# Mutating a nanobody against a SCAN box domain-containing protein

The target is a SCAN box domain-containing protein from Lophotrochozoa.

Target sequence, possibly one domain of the protein: MAQSCPEREMQCVTHWFKSWSPFQKQDFLKDLLDKLVPNNIDSLFDSMKSLGVSDRLPSIFQCQLKLFSEWFSEWSDAERNDFLLKLRVVDSDFVNRFEEEAHKLTSLAPT

Starting nanobody, numbered sequentially rather than by an antibody scheme: QLQLVESGGGLVQPGGSLRLSCEASGFDFRVSLMYWYRQAPGKQRELVAFIGTGGNTDYADSVKGRFTISRDNAKNTVYLQMNSLRPEDTAIYYCVTINLFSGGGPAYWGKGTPVTVSS

Modelled complex:
């Protein structure tokens, strides 16, 4: 049985992150933010958009984001938070920006 | 198990200052986004201040320059320093945290500490 250890998966993503361009990191930020707030209307709209644009081969970066998303979906909440701690070691400004954007998306209309 | 306990509220004259404290337990404070909210009588709850895990902050326009949020991770405590207080700052002040990745789990609210700004 191949063991997919979340620690190894986090190390893999942080390794990719270090090699990403500023534009790729910006796209990663948007992808990470999308995982916080389910957007049912945009999710339906995005499904319709991918029918219209899916004729292009995915880049290596797009494959990395897809694999990250699959791993992230299987991580526990504690593991997801640990990933943010690891990412902060690599790029503190990125995590600050992520939290600032996340706070605005979740800036509470708490019920 | 999870608890947020606010303190430091009270009665103060306009132009005065108060320092609110919120002691947290039952969760990993180091990775938690922390907030102060307030609710004035007859009004909806509103955001006052936010502080992230790296000390990054944001404030409501109505309190910018007068209020300062800070955190002490060693004490599991978040603070709100309120200066130049005005009667419109009268409210119950709540300490709040959200687990960003808990699949949309609820925000956790303290019981609140009342602040009254009156002559």
């Amino acid at each position: 049985m191949a063991q997919s250890c979340p620690e190894r998966e986090m190390q893999c993503v942080t390794h990719w992150f270090k090699s990403w361009s500023p534009f790729q990191k910006q796209d990663f930020l948007k992808d990470l933010l999308d995982k916080l707030v389910p957007n049912n209307i945009d999710s339906l709209f995005d499904s319709m958009k991918s029918l219209g644009v899916s004729d292009r081969l995915p880049s290596i970066f797009q494959c990395q984001l897809k694999l990250f998303s699959e791993w992230f979906s299987e991580w526990s909440d504690a593991e997801r938070n640990d990933f943010l701690l690891k990412l902060r070691v690599v790029d503190s400004d990125f995590v600050n920006r992520f939290e600032e954007e996340a706070h605005k998306l979740t800036s509470l209309a708490p019920t | 198990q999870l608890q947020l306990v606010e303190s430091g509220g009270g009665l103060v004259q306009p132009g005065g200052s108060l320092r609110l404290s919120c002691e947290a337990s039952g969760f990993d404070f180091r990775v938690s986004l922390m907030y102060w909210y307030r609710q004035a009588p007859g009004k909806q709850r509103e955001l006052v201040a936010f502080i992230g895990t790296g000390g990054n902050t944001d404030y409501a326009d109505s309190v910018k320059g007068r209020f300062t949020i800070s955190r002490d991770n060693a004490k599991n405590t978040v603070y709100l320093q309120m200066n130049s207080l005005r009667p419109e700052d009268t409210a119950i002040y709540y300490c709040v945290t959200i687990n960003l990745f808990s699949g949309g789990g609820p925000a956790y609210w303290g019981k609140g500490t009342p602040v009254t700004v009156s002559s």

Every structure and binding outcome here is a computed prediction, not a measurement.

## Step 1: Asp58→Glu

Q: Binder Asp58, in CDR2, rests against target His103 and hydrogen-bonds to it. Does Asp58→Glu reduce binding?

A: No, predicted binding holds about level, and the starting design remains the incumbent, the best so far. Glu58 keeps the hydrogen bond but brings its negative charge near target Glu100. That repulsion may offset gains elsewhere, including hydrogen bonds from binder Asn56 and Ser102 to target Glu100 and Asp77, respectively.

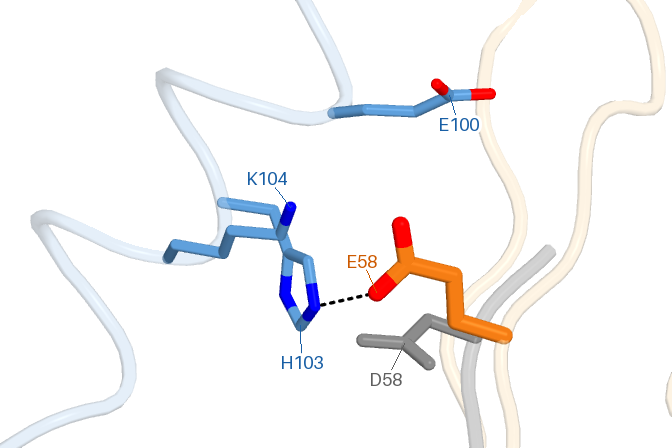
Asp58→Glu near target Glu100, His103 and Lys104, with the old side chain gray, the new one orange and target residues blue. The close-ups each come from a single predicted structure, whose polar contacts are dashed; the discussion ignores those that don't recur across predictions.

## Step 2: Arg30→Leu + Asp58→Tyr

Q: Binder Arg30, in CDR1, grazes target Leu85, while Asp58 bonds to target His103. In what direction, if any, would Arg30→Leu + Asp58→Tyr move binding?

A: Downward, by prediction, so the incumbent stays. Neither new residue keeps a steady hold on the target. Losing the His103 bond is a plausible cause, but the two mutations cannot be judged separately.

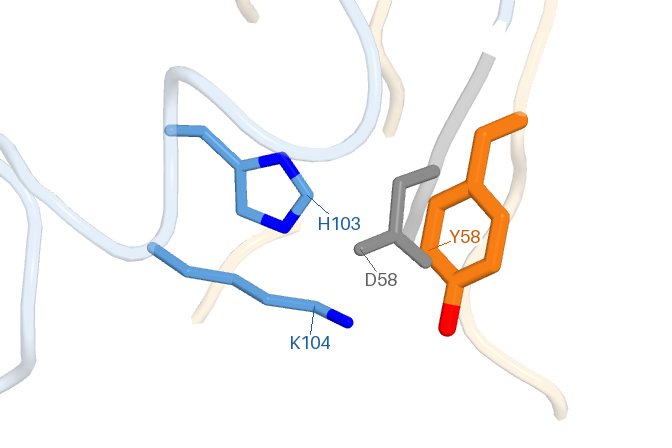
Asp58→Tyr beside target His103 and Lys104.

## Step 3: Leu33→Asn + Gly54→Glu

Q: Binder Leu33, in CDR1, lies against target Glu99, and Gly54, in CDR2, skims target Arg88, Asn96 and Glu99. Briefly, how does Leu33→Asn + Gly54→Glu change binding?

A: It severely erodes predicted binding and is dropped. The nanobody cannot be placed reliably, so its new contacts are unknown. Asparagine may pack less well than leucine, and glutamate may crowd or repel target Glu99.

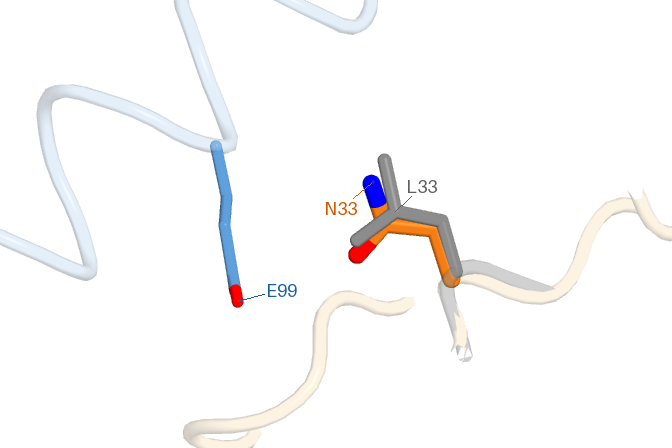
Leu33→Asn beside target Glu99, with the variant overlaid on the earlier design's pose.

## Step 4: Gly54→Trp

Q: Binder Gly54 sits just within reach of target Arg88, Asn96 and Glu99. Does Gly54→Trp alone reduce binding?

A: Yes, predicted binding falls sharply, and the incumbent stays. Again no trustworthy arrangement emerges. There may be too little room for a large ring, or the CDR2 turn may need backbone angles that suit glycine.

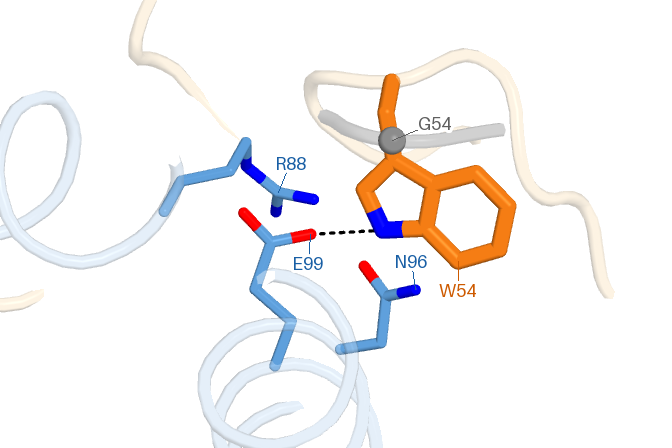
Gly54→Trp with target Arg88, Asn96 and Glu99.

## Step 5: Ser32→Asn

Q: Binder Ser32, in CDR1, has no lasting contact with the target. Which way, if any, would Ser32→Asn move binding?

A: Upward in the prediction, making this the new incumbent. Asn32 has no lasting contact either, but CDR3 gains two hydrogen bonds: Asn99 to target Asn81, and the Gly103 backbone to target Asp77. The effect is probably indirect, with Asn32 helping to position the neighboring loop.

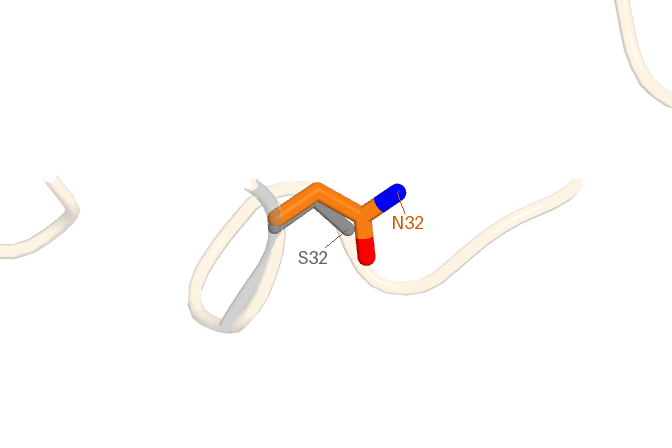
Ser32→Asn, with no target residue near enough to draw.

## Step 6: Arg30→Ser + Asn32→Ser

Q: Binder Arg30 brushes target Leu85, and binder Asn32 stays off the target. How does Arg30→Ser + Asn32→Ser change binding?

A: It erodes modelled binding, so the incumbent keeps both residues. Neither serine engages the target, and binder Gly103 loses its backbone bond to target Asp77. That bond arrives and leaves with Asn32, which fits a loop-supporting role, though removing Arg30 may also contribute.

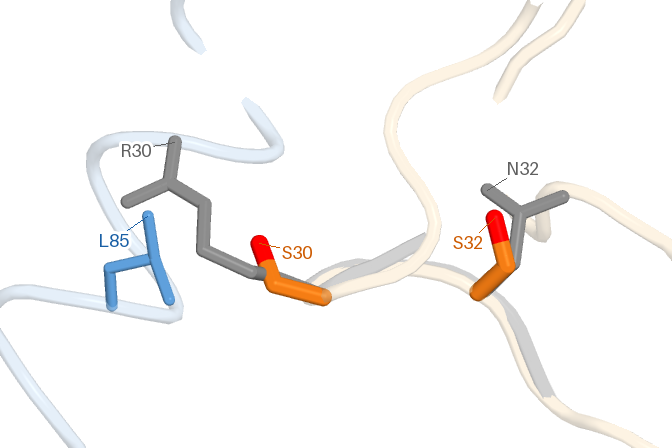
Arg30→Ser + Asn32→Ser with target Leu85.

## Step 7: Arg30→Ser + Ala107→Pro

Q: Binder Arg30 lightly touches target Leu85, while Ala107, in CDR3, has no regular target partner. Does Arg30→Ser + Ala107→Pro reduce binding?

A: Yes, computed binding drops, and the incumbent stands. Neither replacement makes steady contact, and Phe50 in CDR2 parts from target Glu99. Proline may constrain CDR3 unfavorably, or serine may lack arginine's useful reach.

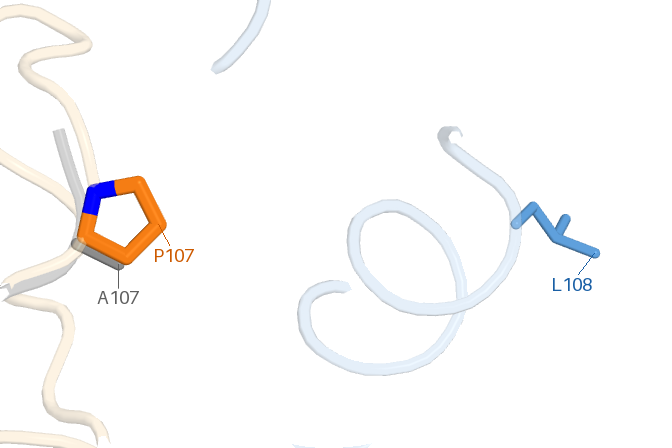
Ala107→Pro near target Leu108.

## Step 8: Thr53→Ser + Asn56→Ser

Q: In CDR2, Thr53 hydrogen-bonds to target Arg88 and Glu99 and presses against the latter. Binder Asn56 touches target Asn96 and bonds to its backbone. In what direction, if any, would Thr53→Ser + Asn56→Ser move binding?

A: Upward, by prediction, and both serines join Asn32 in the new incumbent. Ser53 gives up the packing but keeps the hydrogen bonds, including one from its backbone to target Glu99. Ser56 lies against target Asn96 and Glu100 and now bonds to Glu100. Elsewhere, binder Arg30 settles onto target Leu85, while binder Phe50 leaves target Glu99. Small hydroxyl side chains may fit this charged patch more comfortably.

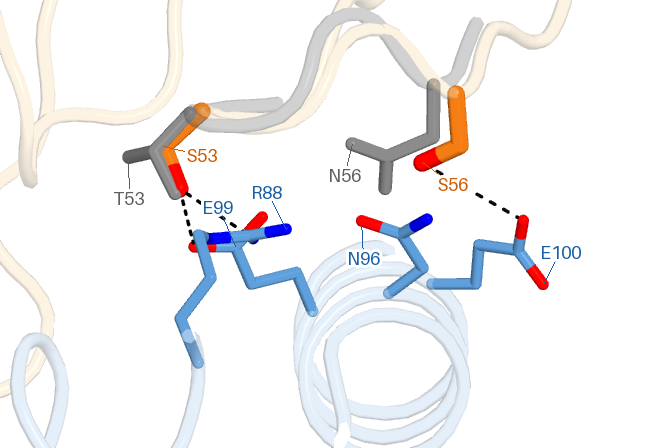
Thr53→Ser + Asn56→Ser with target Arg88, Asn96, Glu99 and Glu100.

## Step 9: Arg30→Ser + Ser53→Thr

Q: Binder Arg30 now leans on target Leu85, and binder Ser53 bonds to target Arg88 and Glu99. How does Arg30→Ser + Ser53→Thr change binding?

A: It greatly erodes predicted binding and is discarded. Ser30 loses the Leu85 contact, while Thr53 keeps the bonds and adds packing against Glu99. Binder Tyr35, Val96 and Ile98 all lose target Pro110, suggesting that the pair shifts how the nanobody sits.

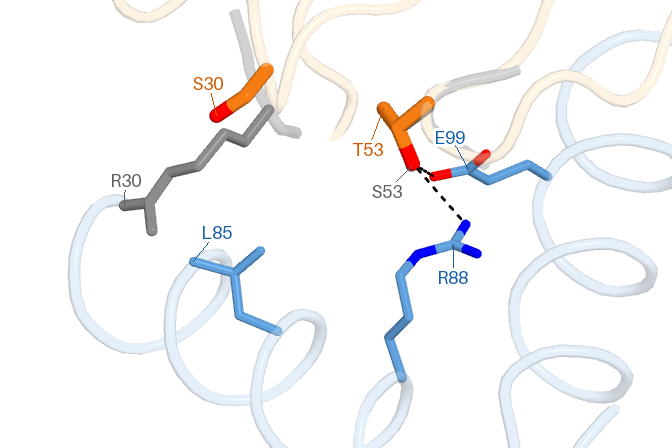
Arg30→Ser + Ser53→Thr with target Leu85, Arg88 and Glu99.

## Step 10: Val31→Leu + Leu100→Asp

Q: Val31, in CDR1, meets target Asn81 and Leu85. Leu100, in CDR3, nestles among target Leu36, Phe98 and Ala102. Does Val31→Leu + Leu100→Asp reduce binding?

A: Yes, the predicted loss is large, and the incumbent stays. The model finds no dependable placement. Burying aspartate's charge among nonpolar residues is a likely cost, although the larger residue at binder position 31 could also interfere.

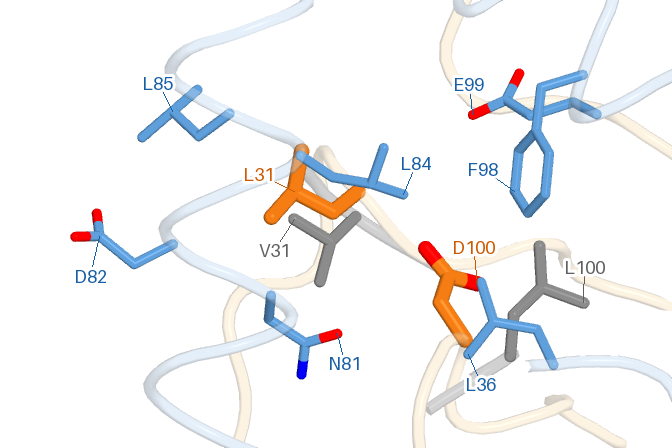
Val31→Leu + Leu100→Asp among target residues including Leu36, Asn81, Leu85 and Phe98.

## Step 11: Asn99→His

Q: Binder Asn99, in CDR3, hydrogen-bonds to target Asn81. Which way, if any, would Asn99→His move binding?

A: Steeply downward in the model, so Asn99 stays. Histidine finds no stable partner, and binder Tyr35, Val96 and Ile98 lose target Pro110. The bulkier ring probably cannot reproduce the amide's bonding geometry and may displace CDR3.

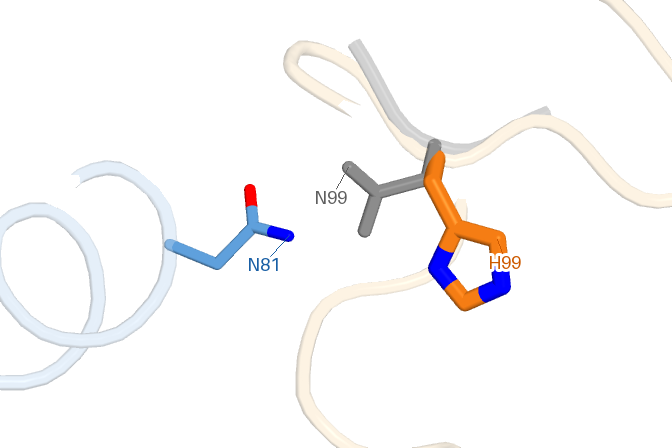
Asn99→His beside target Asn81.

## Step 12: Leu100→Val

Q: Binder Leu100 contacts target Leu36, Phe98 and Ala102. How does Leu100→Val change binding?

A: It erodes predicted binding, so leucine is retained. Valine reaches Leu36 and Phe98 but misses Ala102. Binder Phe101 trades target Asn81 for target Leu32, binder Ser56 loses its bond to target Glu100, and binder Ile98 leaves target Pro110. This hydrophobic patch seems to need leucine's length as well as its nonpolar character.

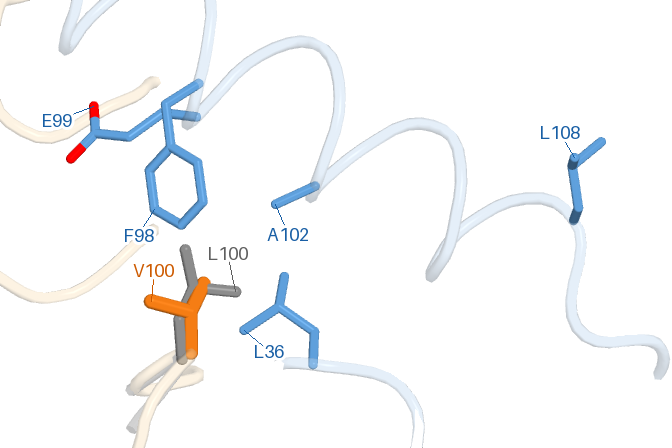
Leu100→Val with target Leu36, Phe98, Glu99, Ala102 and Leu108.

## Step 13: Arg30→Leu + Leu33→Ile

Q: In CDR1, Arg30 rests on target Leu85 and Leu33 on target Glu99. Does Arg30→Leu + Leu33→Ile reduce binding?

A: Yes, computed binding drops heavily, and the incumbent stands. Leu30 only grazes target Leu85 and Arg88, while Ile33 still meets Glu99. Binder Phe101 gains target Leu32, but binder Tyr35, Tyr37 and Val96 lose target Pro110. Weaker packing at position 30 or branching nearer the backbone at 33 could be responsible.

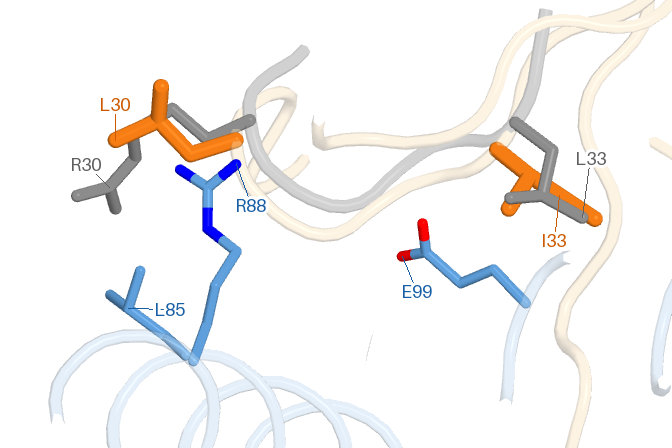
Arg30→Leu + Leu33→Ile with target Leu85, Arg88 and Glu99.

## Step 14: Val31→Tyr

Q: Binder Val31 sits against Asn81 and Leu85 on a target helix. In what direction, if any, would Val31→Tyr move binding?

A: Far downward, by prediction, so valine stays. Tyrosine touches the same two residues, but binder Arg30 loses target Leu85 and binder Ser56 loses its bond to target Glu100. The large ring may hold its own contacts while pushing other parts of the binder out of place.

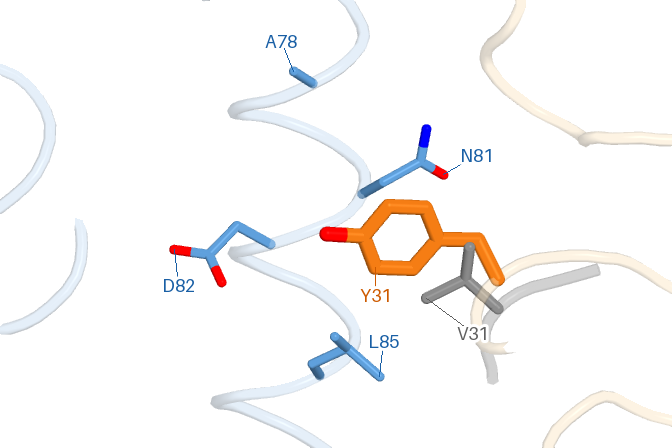
Val31→Tyr with target Ala78, Asn81, Asp82 and Leu85.

## Step 15: Asp28→Val

Q: Binder Asp28, in CDR1, makes only glancing contact with target Leu85. Briefly, how does Asp28→Val change binding?

A: It strongly erodes modelled binding and is not kept. Valine has no steady target contact, binder Val31 loses target Asn81, and binder Tyr35 and Tyr37 lose target Pro110. Aspartate's faint contact does not explain so large an effect; it may help shape CDR1.

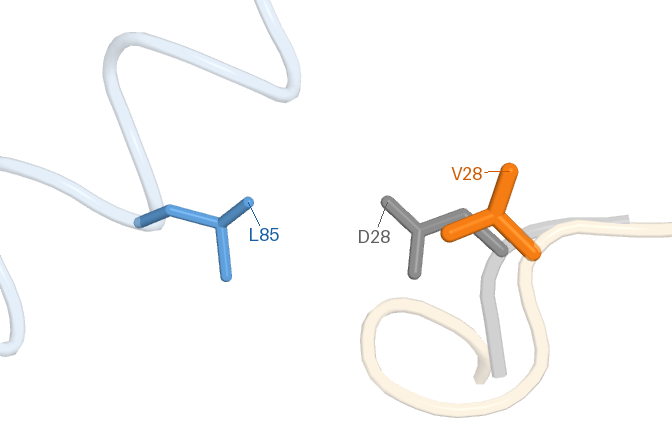
Asp28→Val near target Leu85.

## Step 16: Ser53→Thr

Q: Binder Ser53 hydrogen-bonds to target Arg88 and Glu99. Does Ser53→Thr alone reduce binding?

A: Yes, predicted binding declines, so serine stays. Threonine keeps those bonds and adds packing on Glu99, yet binder Ser56 loses its bond to target Glu100, and binder Tyr35 and Ile98 lose target Pro110. The extra methyl group apparently disturbs the fit. The larger loss in step 9 suggests that Arg30→Ser carries its own cost.

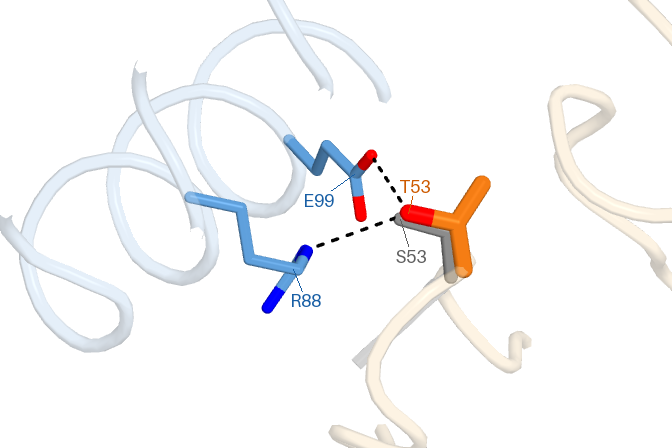
Ser53→Thr beside target Arg88 and Glu99.

## Step 17: Tyr35→Phe

Q: Binder Tyr35, in CDR1, lies against Pro110 in a target loop. Which way, if any, would Tyr35→Phe move binding?

A: Sharply downward in the prediction, leaving the incumbent unchanged. Phe35 meets target His103 and Leu108 instead. Framework Tyr37 also switches from Pro110 to Leu108, and binder Val96 loses Pro110. Binder Phe50 gains target Glu99 and Glu100, while binder Asp58 loses its bond to His103. Tyrosine's hydroxyl may favor the Pro110 arrangement, although it shows no hydrogen bond to the target.

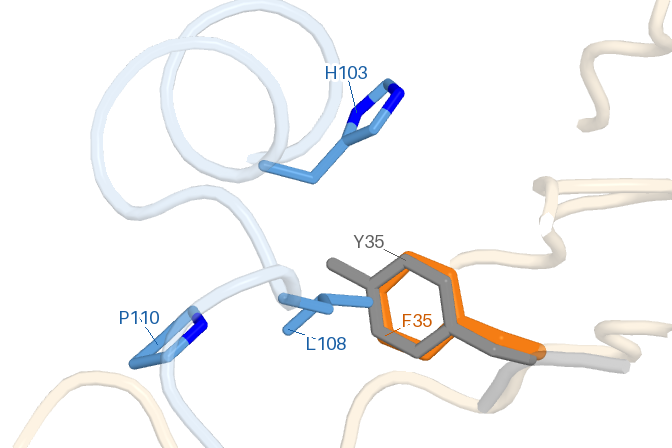
Tyr35→Phe with target His103, Leu108 and Pro110.

## The resulting design

The best design overall is the incumbent from step 8, carrying Ser32→Asn + Thr53→Ser + Asn56→Ser. Its predicted binding is far better than the starting design's, and its interface is modelled with confidence.

Final sequence: QLQLVESGGGLVQPGGSLRLSCEASGFDFRVNLMYWYRQAPGKQRELVAFIGSGGSTDYADSVKGRFTISRDNAKNTVYLQMNSLRPEDTAIYYCVTINLFSGGGPAYWGKGTPVTVSS

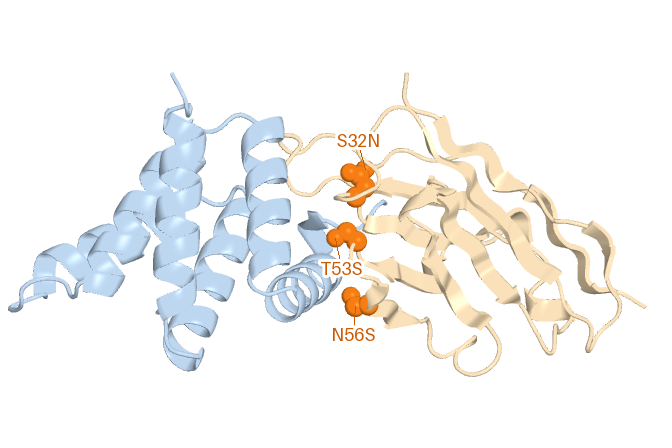
The whole final complex, with the target pale blue, the binder pale orange and the side chains that differ from the start as orange spheres.

## What this target wants from a binder

The predictions favor large hydrophobic side chains in CDR3. Binder Leu100 reaches target Leu36, Phe98 and Ala102, and shorter valine does less well. Binder Phe101, never mutated here, spans target Leu36, Phe72, Arg80, Asn81, Leu84 and Phe98. Beside them, binder Asn99 offers an amide to target Asn81, probably with indirect support from binder Asn32.

In CDR2, they favor small or polar residues: Ser53 for target Arg88 and Glu99, glycine at 54, and Ser56 for target Glu100, though the benefit of Ser56 is not isolated. Either aspartate or glutamate at binder position 58 can bond to target His103.

In CDR1, they favor long Arg30 and compact Val31 against target Leu85, along with Asp28 despite its faint contact. Binder Leu33 covers target Glu99 but is only tested in pairs. Tyr35 is preferred with its hydroxyl, joining binder Tyr37, Val96, Ile98, Ala107 and Trp109 around target Pro110, where many weaker-ranked variants lose contact.

The predictions argue against bulky rings at binder positions 31, 54 and 99, an extra methyl at 53 and, less certainly, a charge at 100. Even a conservative mutation that keeps its local contacts can cost contacts across the interface.